Antibody mutations at a strand and helix surface of ribonuclease PH

The antibody Fv studied here covers a surface of an actinomycete ribonuclease PH formed by short β-strands, their connecting loops and the end of a neighbouring helix. Its heavy chain (VH) lies over the strands, and its light chain (VL) meets the helix. All structures and changes in binding described below come from computation, and none has been measured.

Target sequence: MKRGDVIKKIKKAAKAASLEFEQYELTRHTGIRVGGTSTTISRSSSDMPDVFAETIFKQLESELGKGWWRS

Starting Fv: VH: EVQLVESGGGLVQPGGSLRLSCAASGFTLSNSGMHWVRQAPGKGLEWVAYIDTYIGSKSYADSVKGRFTISADTSKNTAYLQMNSLRAEDTAVYYCARAITYPIGGGGYIILDYMGYWGQGTLVTVSS VL: DIQMTQSPSSLSASVGDRVTITCRASQSISSSVAWYQQKPGKAPKLLIYSASTLQSGVPSRFSGSRSGTDFTLTISSLQPEDFATYYCQQHYTSVKTFGQGTKVEIK

Predicted starting complex, target first:
Amino acid sequence: MKRGDVIKKIKKAAKAASLEFEQYELTRHTGIRVGGTSTTISRSSSDMPDVFAETIFKQLESELGKGWWRS
Amino acid sequence: EVQLVESGGGLVQPGGSLRLSCAASGFTLSNSGMHWVRQAPGKGLEWVAYIDTYIGSKSYADSVKGRFTISADTSKNTAYLQMNSLRAEDTAVYYCARAITYPIGGGGYIILDYMGYWGQGTLVTVSS
Amino acid sequence: DIQMTQSPSSLSASVGDRVTITCRASQSISSSVAWYQQKPGKAPKLLIYSASTLQSGVPSRFSGSRSGTDFTLTISSLQPEDFATYYCQQHYTSVKTFGQGTKVEIK
């Protein structure tokens, strides 16, 4: 997946759930916070392996719902 | 093994200041979430503050906002709580706690801000 | 702030009993709830996070569940080491609200 598409998917789902979404641009990473979950995404590549993107999506299930990225 | 050791508690007069330290071992503080939680004698738990040490974001309970500052020194692997303008109602045992953290590829992390590991606490007494 | 209303405030139970503790959120918080155990003079210990995920090293007699804004901690067969105070906590917002606690005492 493209890192930009991962970020957009998270942002759209957080907005739909009325959760706080924050994005931080750091030197080597983009930081993302959704409610009580934070993640960092490398800025060095536009592509992210799908299993890596899915790991991030699964950690957001307590906020966004089980399997939320599959809809 | 994750360990957290709080220090810097003691007796202080109202209006005074203290700095609490939370020395971490068994993990690198530079990619972590850290909380302070307090418990007044005979009372329940009260969340105080949180820092994400990589992103640098901070949050505070309304009861301490403007008076307390959370910070971290990653070179010393230590988090801090600077407490100013102390009041009698700030009397409590202060715990530090680490968020649940998962490393991900490319030097990134996922942090769930649940309090997975706790120190033993340090007592702060604010009294005339 | 989100209020977490915990009930009961205390209970008495015998070894082997099934114990249920409930926490109600003042609004929808998804599954963003943790449960902690605290023994006198000790720091709290995480039992359950994300409403139903068991923390590593926690005995399987502990479980958590969610029904809407109601969250339940269950101890299927109470053991002598389970006499403690239990707290729920919401993690949905940046301000982390605890319930008032439930003291579990030996009958």
């Amino acid at each position: 997946m493209k890192r930009g598409d991962v970020i957009k998917k998270i942002k759209k789902a957080a907005k739909a759930a009325s959760l706080e979404f924050e994005q931080y641009e750091l030197t080597r990473h983009t930081g993302i916070r959704v409610g009580g979950t934070s993640t960092t995404i490398s800025r060095s590549s536009s592509d992210m392996p799908d299993v890596f993107a899915e790991t991030i999506f699964k950690q957001l299930e307590s906020e966004l719902g089980k399997g939320w990225w599959r809809s | 093994e994750v360990q957290l050791v709080e220090s810097g508690g003691g007796l202080v007069q109202p209006g005074g200041s203290l700095r609490l330290s939370c020395a971490a071992s068994g993990f690198t503080l530079s990619n972590s979430g850290m909380h302070w939680v307090r418990q007044a004698p005979g009372k329940g738990l009260e969340w105080v503050a949180y820092i994400d040490t990589y992103i640098g974001s901070k949050s505070y309970a309304d009861s301490v906002k403007g008076r307390f500052t959370i910070s971290a020194d990653t070179s010393k692997n230590t988090a801090y709580l600077q407490m100013n303008s102390l009041r009698a109602e700030d009397t409590a045992v202060y715990y530090c706690a680490r968020a649940i953290t998962y490393p991900i590829g490319g030097g990134g992390y996922i942090i769930l801000d649940y309090m997975g590991y706790w120190g033993q606490g340090t007592l702060v007494t604010v009294s005339s | 702030d989100i209020q977490m209303t915990q009930s009961p405030s205390s209970l008495s139970a015998s070894v082997g009993d099934r114990v249920t503790i409930t926490c109600r959120a003042s609004q929808s918080i998804s599954s963003s709830v943790a449960w902690y155990q605290q023994k006198p003079g000790k720091a709290p210990k995480l039992l359950i996070y994300s409403a139903s995920t068991l923390q590593s090293g926690v005995p399987s007699r502990f479980s958590g569940s969610r029904s809407g804004t109601d969250f339940t901690l269950t101890i299927s067969s109470l053991q002598p080491e389970d006499f403690a105070t239990y707290y729920c906590q919401q993690h949905y917002t940046s301000v982390k609200t605890f319930g008032q606690g439930t003291k579990v005492e030996i009958k």

Residues are numbered sequentially along each chain, without an antibody numbering scheme. Antibody residues are marked VH or VL, and unmarked residues belong to the target. In the starting model, CDR-H3 makes backbone hydrogen bonds along the stretch from Gly36 to Thr40, CDR-H2 covers Tyr24, Leu26 and His29, and CDR-L1 meets Ser62 and Glu63. Each mutant is compared with the parent sequence, meaning the best design up to that point.

The first mutant, VH Ile111Pro, alters a CDR-H3 residue whose backbone hydrogen-bonds to that of Ser38. Predicted binding is much weaker, and the model settles on no reliable binding mode. Proline lacks an amide hydrogen and restricts the backbone, so it probably cannot sustain the pairing with the target strand.

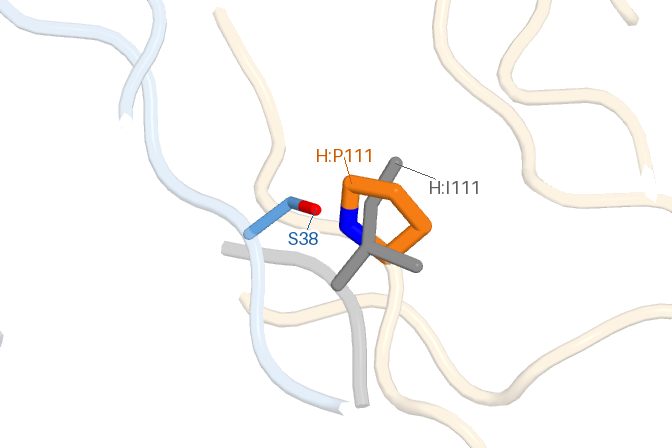
VH Ile111Pro near Ser38, overlaid on the parent's pose, with the old side chain gray, the new one orange and target residues blue. Throughout, dashed lines are the polar contacts of just the one model drawn; the text follows the consensus of the predictions, so the two can differ.

In CDR-L3, VL Lys96Phe replaces a lysine that only grazes Gly36. The result is far weaker predicted binding, again without a dependable pose. So slight a contact does not explain the loss, although a bulky ring might disturb the surrounding loops.

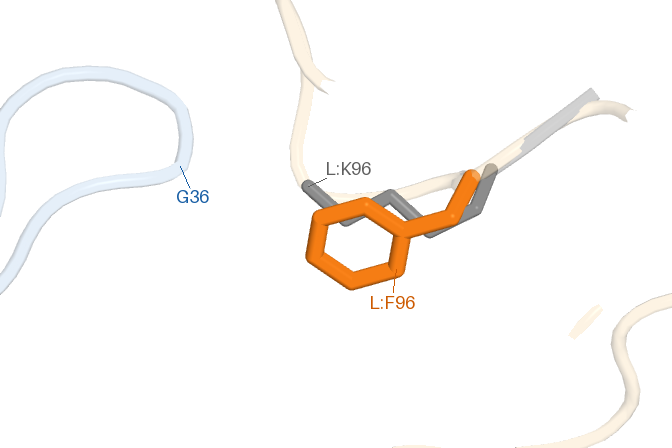
VL Lys96Phe near Gly36, overlaid on the parent's pose.

VL His91Arg changes another CDR-L3 residue, one in marginal contact with Gly35 and Gly36. Predicted binding is essentially unchanged. The arginine lies against Gly36, hydrogen-bonds to its backbone and forms a salt bridge with Glu63, while VH Asp52 gains a bond to Ser38. These gains may be offset by the loss of the VH Tyr54 bond to His29 and of CDR-H3 contacts with Ile56 and Gln59.

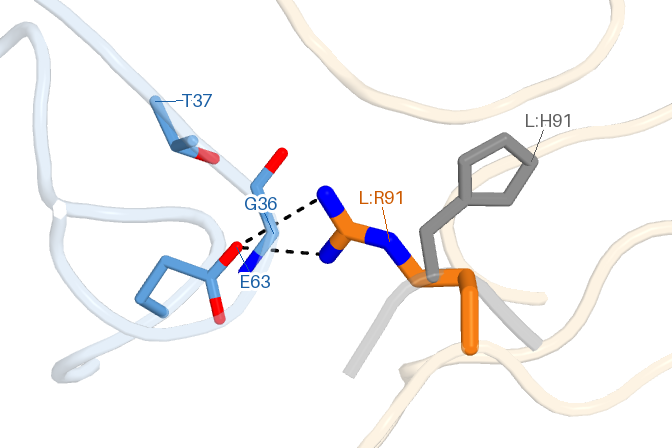
VL His91Arg with Gly36, Thr37 and Glu63.

VH Ile111Asn puts a polar side chain at the position paired with Ser38. This makes little difference to predicted binding. The backbone bond survives and some contacts appear elsewhere, suggesting that the pairing does not require a hydrophobic side chain.

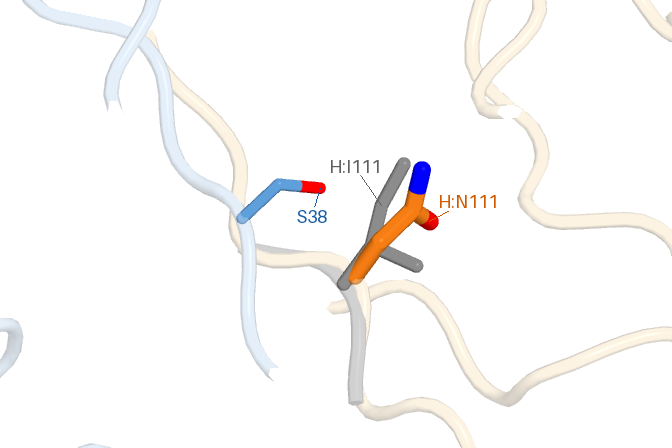
VH Ile111Asn beside Ser38.

The adjacent isoleucine, which rests against Thr55, Ile56 and Gln59, is shortened by VH Ile110Val. The mutant is predicted to bind about as well as the parent sequence. Valine keeps Gln59 and trades the other contacts for Thr39, so contact with Thr55 and Ile56 from this position appears dispensable.

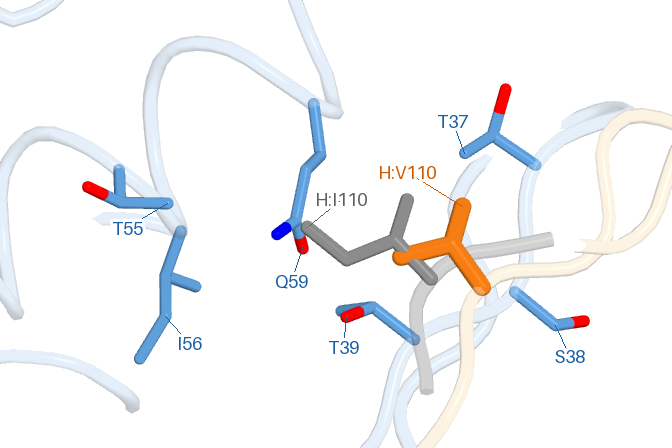
VH Ile110Val with Thr37, Ser38, Thr39, Thr55, Ile56 and Gln59.

VH Ile110Leu keeps the size of that same helix-facing side chain but moves its branch point. Predicted binding is stronger, and this mutant becomes the parent sequence. Leucine retains only Gln59, and other CDR-H3 contacts with Thr39, Ile56 and Gln59 disappear, so the contacts do not account for the gain. A residue without the β-branch of isoleucine and valine may fit the loop more comfortably.

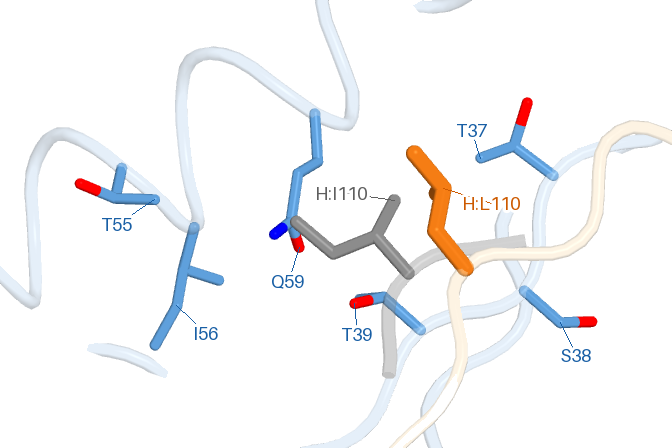
VH Ile110Leu with Thr37, Ser38, Thr39, Thr55, Ile56 and Gln59.

VL His91Arg is next made in this background, where the histidine shares a backbone hydrogen bond with Gly36. Here it strengthens predicted binding and is carried forward. Arginine again engages Gly36 and Glu63, while VH Ile104 gains contact with Gln59 and VL Ser94 loses a bond to Glu20. The salt bridge plausibly pays off now because the heavy chain gives up no contacts alongside it.

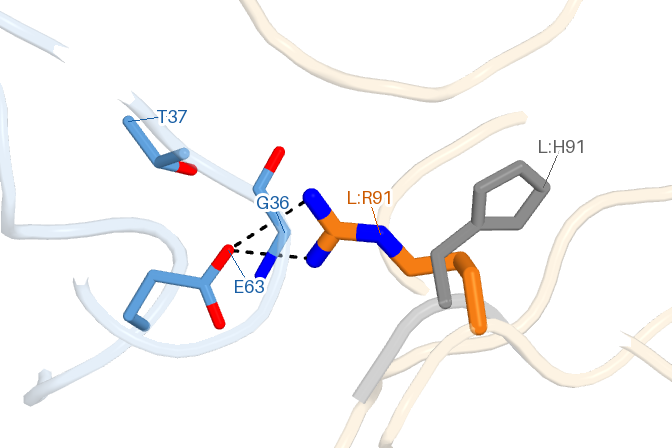
VL His91Arg in the VH Leu110 background, with Gly36, Thr37 and Glu63.

The double mutant VH Asp52Thr and VH Ile111Asn alters both the CDR-H2 aspartate that hydrogen-bonds to Ser38 and the residue paired with its backbone. Predicted binding is much weaker. The Fv adopts a different pose, with VH Thr52 brushing Ser62 and VH Asn111 bonded to the backbone of Leu64. The earlier tolerance of asparagine casts suspicion on the loss of aspartate, but the backgrounds differ and neither mutation is isolated here.

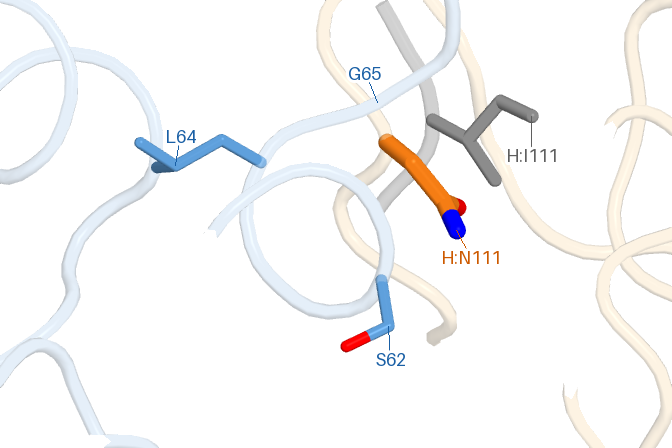
VH Ile111Asn with Ser62, Leu64 and Gly65, the parent overlaid on the mutant's pose.

VH Ser57Phe and VL Ser30Val together replace a CDR-H2 serine at the fringe of Glu22 and Tyr24 and a CDR-L1 serine that now has no stable target contact. The pair gives stronger predicted binding, and both enter the parent sequence. VH Phe57 lies against Arg33, as does VH Ile55, and VL Val30 covers Ser62 and Glu63. Backbone bonds also form from VH Gly108 to His29 and from VL Ser31 to Ser62. An aromatic ring suits the flat guanidinium group of arginine, and valine may steady CDR-L1 on the helix, but their contributions cannot be separated.

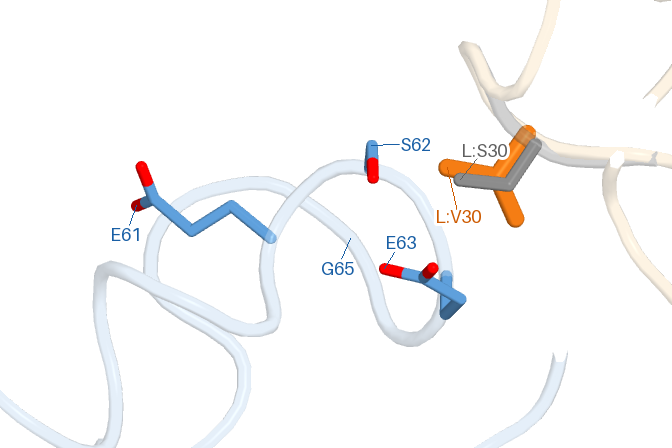
VL Ser30Val with Glu61, Ser62, Glu63 and Gly65, the parent overlaid on the mutant's pose.

VH Tyr54Phe removes the hydroxyl from a CDR-H2 residue that touches Leu26 and Thr40 and hydrogen-bonds to His29. It is combined with VH Gly105Ser, at a CDR-H3 position without lasting target contact. Predicted binding holds roughly level. The ring keeps Leu26 and Thr40, the serine just reaches Phe52, and the His29 bond and some CDR-L1 contacts are lost. The ring therefore seems more important than its hydroxyl, unless the serine compensates.

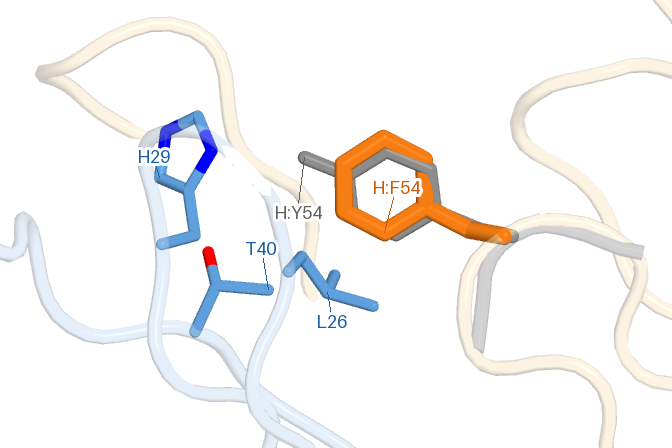
VH Tyr54Phe with Leu26, His29 and Thr40.

With VL Tyr92Asp, a CDR-L3 ring lying against Leu19 and Glu63 gives way to a short acid. Binding is predicted to be weaker. Aspartate scarcely reaches Leu19, and VL Val30 shifts from Ser62 and Glu63 to Ala17. The likely costs are lost hydrophobic cover and a negative charge near Glu63.

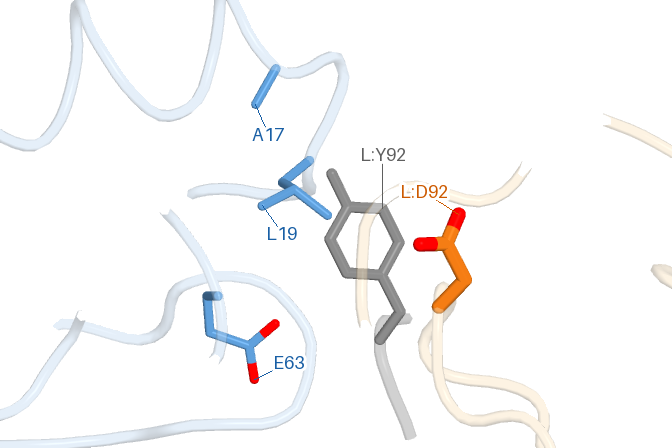
VL Tyr92Asp with Ala17, Leu19 and Glu63.

VH Tyr54Arg and VL Ser31Asn change the ring over Leu26, His29 and Thr40 and the serine bonded to the Ser62 backbone. Predicted binding weakens sharply. The arginine hydrogen-bonds to Tyr24 and Ser38 instead, while VL Asn31 and VL Val30 lose their hold on the helix. The new polar bonds apparently cannot replace what is lost, though either mutation could be responsible.

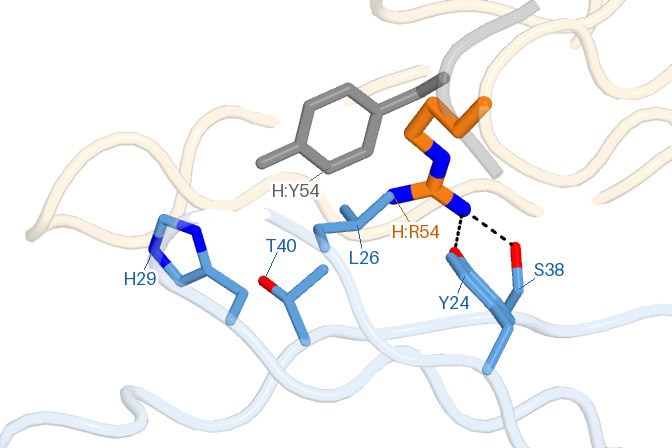
VH Tyr54Arg with Tyr24, Leu26, His29, Ser38 and Thr40.

VH Ile111Leu returns to the residue paired with Ser38. Weaker binding is predicted. The backbone bond remains, and the contacts offer no explanation. The swap that is favorable at VH position 110 thus does not transfer to its neighbour.

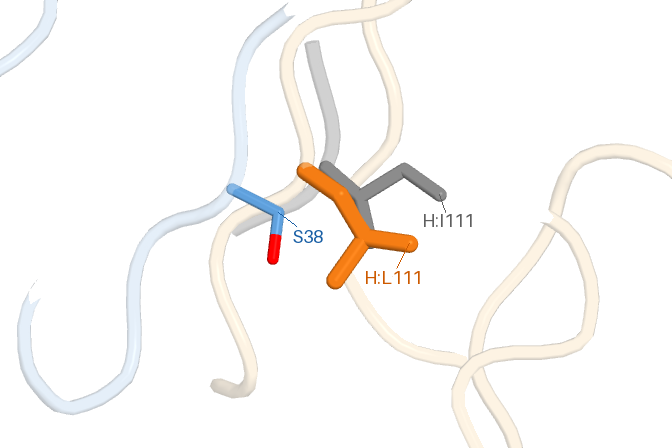
VH Ile111Leu beside Ser38.

VH Asp52Arg reverses the charge of the residue bonded to Ser38, and the accompanying VL Ser50Val changes a CDR-L2 serine in faint contact with Ser62. This mutant has far weaker predicted binding. The valine remains peripheral, whereas the arginine bonds to both Tyr24 and Ser38. VH Tyr54 leaves His29 and Thr40, and VH Ile55 leaves Arg33. A long cation near Arg33 may displace CDR-H2, although a role for the valine is not excluded.

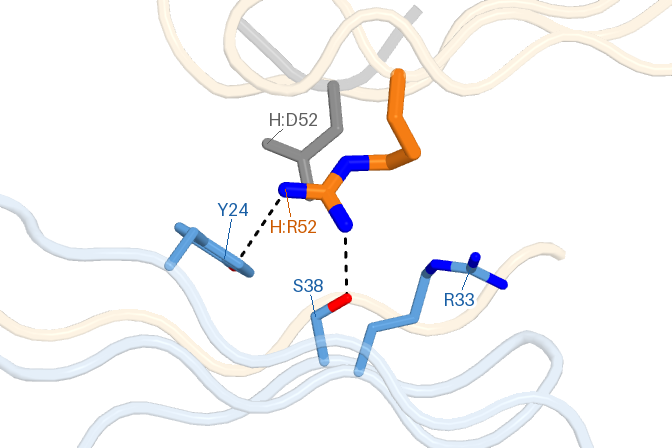
VH Asp52Arg with Tyr24, Arg33 and Ser38.

VH Tyr109Ile concerns a CDR-H3 residue that binds Thr40 through its backbone. No appreciable change in predicted binding follows. Isoleucine makes the same bond, which suggests that the ring adds little.

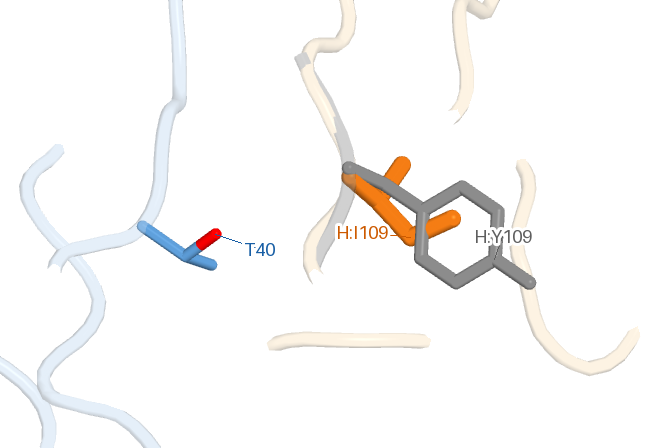
VH Tyr109Ile beside Thr40.

VH Ile111His and VL Ser31Phe introduce rings at positions with backbone bonds to Ser38 and Ser62, respectively. Together they weaken predicted binding. Both bonds persist and the phenylalanine leans on Ser62, but the side-chain bond to Ser62 passes from VL Arg91 to VL Ser50. Either ring could be crowding its surroundings.

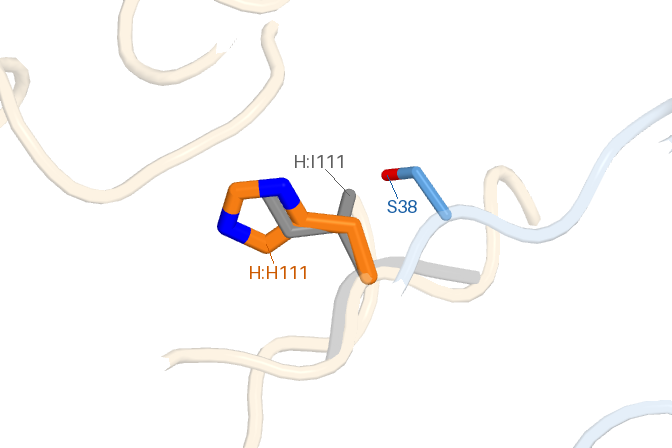
VH Ile111His beside Ser38.

VL Arg91Asp reverses the charge of a residue that now bonds to Gly36, Thr37 and Ser62 and pairs with Glu63. Predicted binding is much weaker, and no trustworthy pose emerges. Aspartate is probably too short to maintain this network and would be repelled by Glu63.

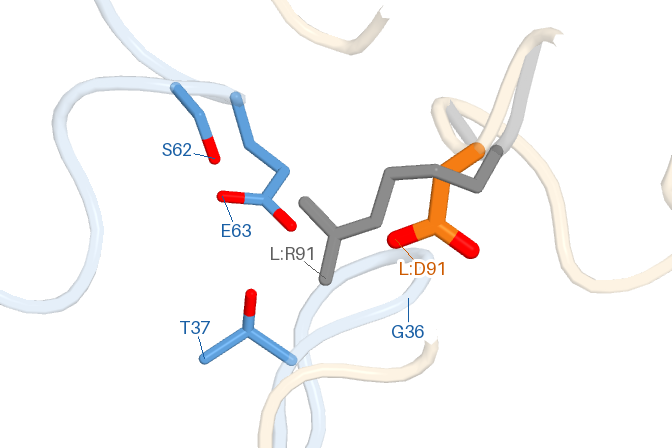
VL Arg91Asp with Gly36, Thr37, Ser62 and Glu63, overlaid on the parent's pose.

VH Tyr114Phe takes the hydroxyl from a CDR-H3 residue that only skims Ser62. Predicted binding stays about the same. Phenylalanine makes no persistent target contact, consistent with a minor role for the hydroxyl.

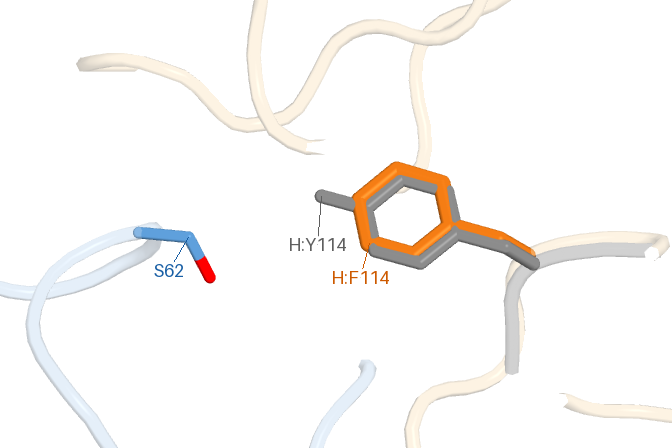
VH Tyr114Phe near Ser62.

The best design carries VH Ser57Phe, VH Ile110Leu, VL Ser30Val and VL His91Arg. Its interface is modelled with confidence, and its predicted binding is much stronger than that of the starting Fv.

Final Fv: VH: EVQLVESGGGLVQPGGSLRLSCAASGFTLSNSGMHWVRQAPGKGLEWVAYIDTYIGFKSYADSVKGRFTISADTSKNTAYLQMNSLRAEDTAVYYCARAITYPIGGGGYLILDYMGYWGQGTLVTVSS VL: DIQMTQSPSSLSASVGDRVTITCRASQSIVSSVAWYQQKPGKAPKLLIYSASTLQSGVPSRFSGSRSGTDFTLTISSLQPEDFATYYCQQRYTSVKTFGQGTKVEIK

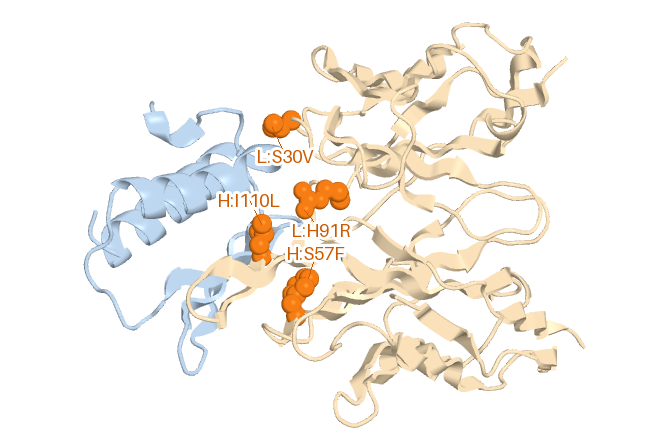
The final complex, with the target pale blue, the Fv pale orange and side chains that differ from the start as orange spheres.

Overall, the predictions favor a CDR-H3 whose backbone pairs with Gly36, Ser38 and Thr40, with leucine at VH 110 against Gln59 and isoleucine kept at VH 111. At the helix end, they favor a long positive side chain at VL 91 for Glu63 and a ring at VL 92 over Leu19. Mutations made in pairs give more tentative support to aspartate at VH 52 for Ser38, rings at VH 54 over Leu26 and VH 57 against Arg33, and valine and serine at VL 30 and 31 beside Ser62. The substitutions tested at VH 109 and 114 matter little. The predictions argue against proline or leucine at VH 111, acids at VL 91 or 92, phenylalanine at VL 96 and, less certainly, arginine at VH 52 or 54.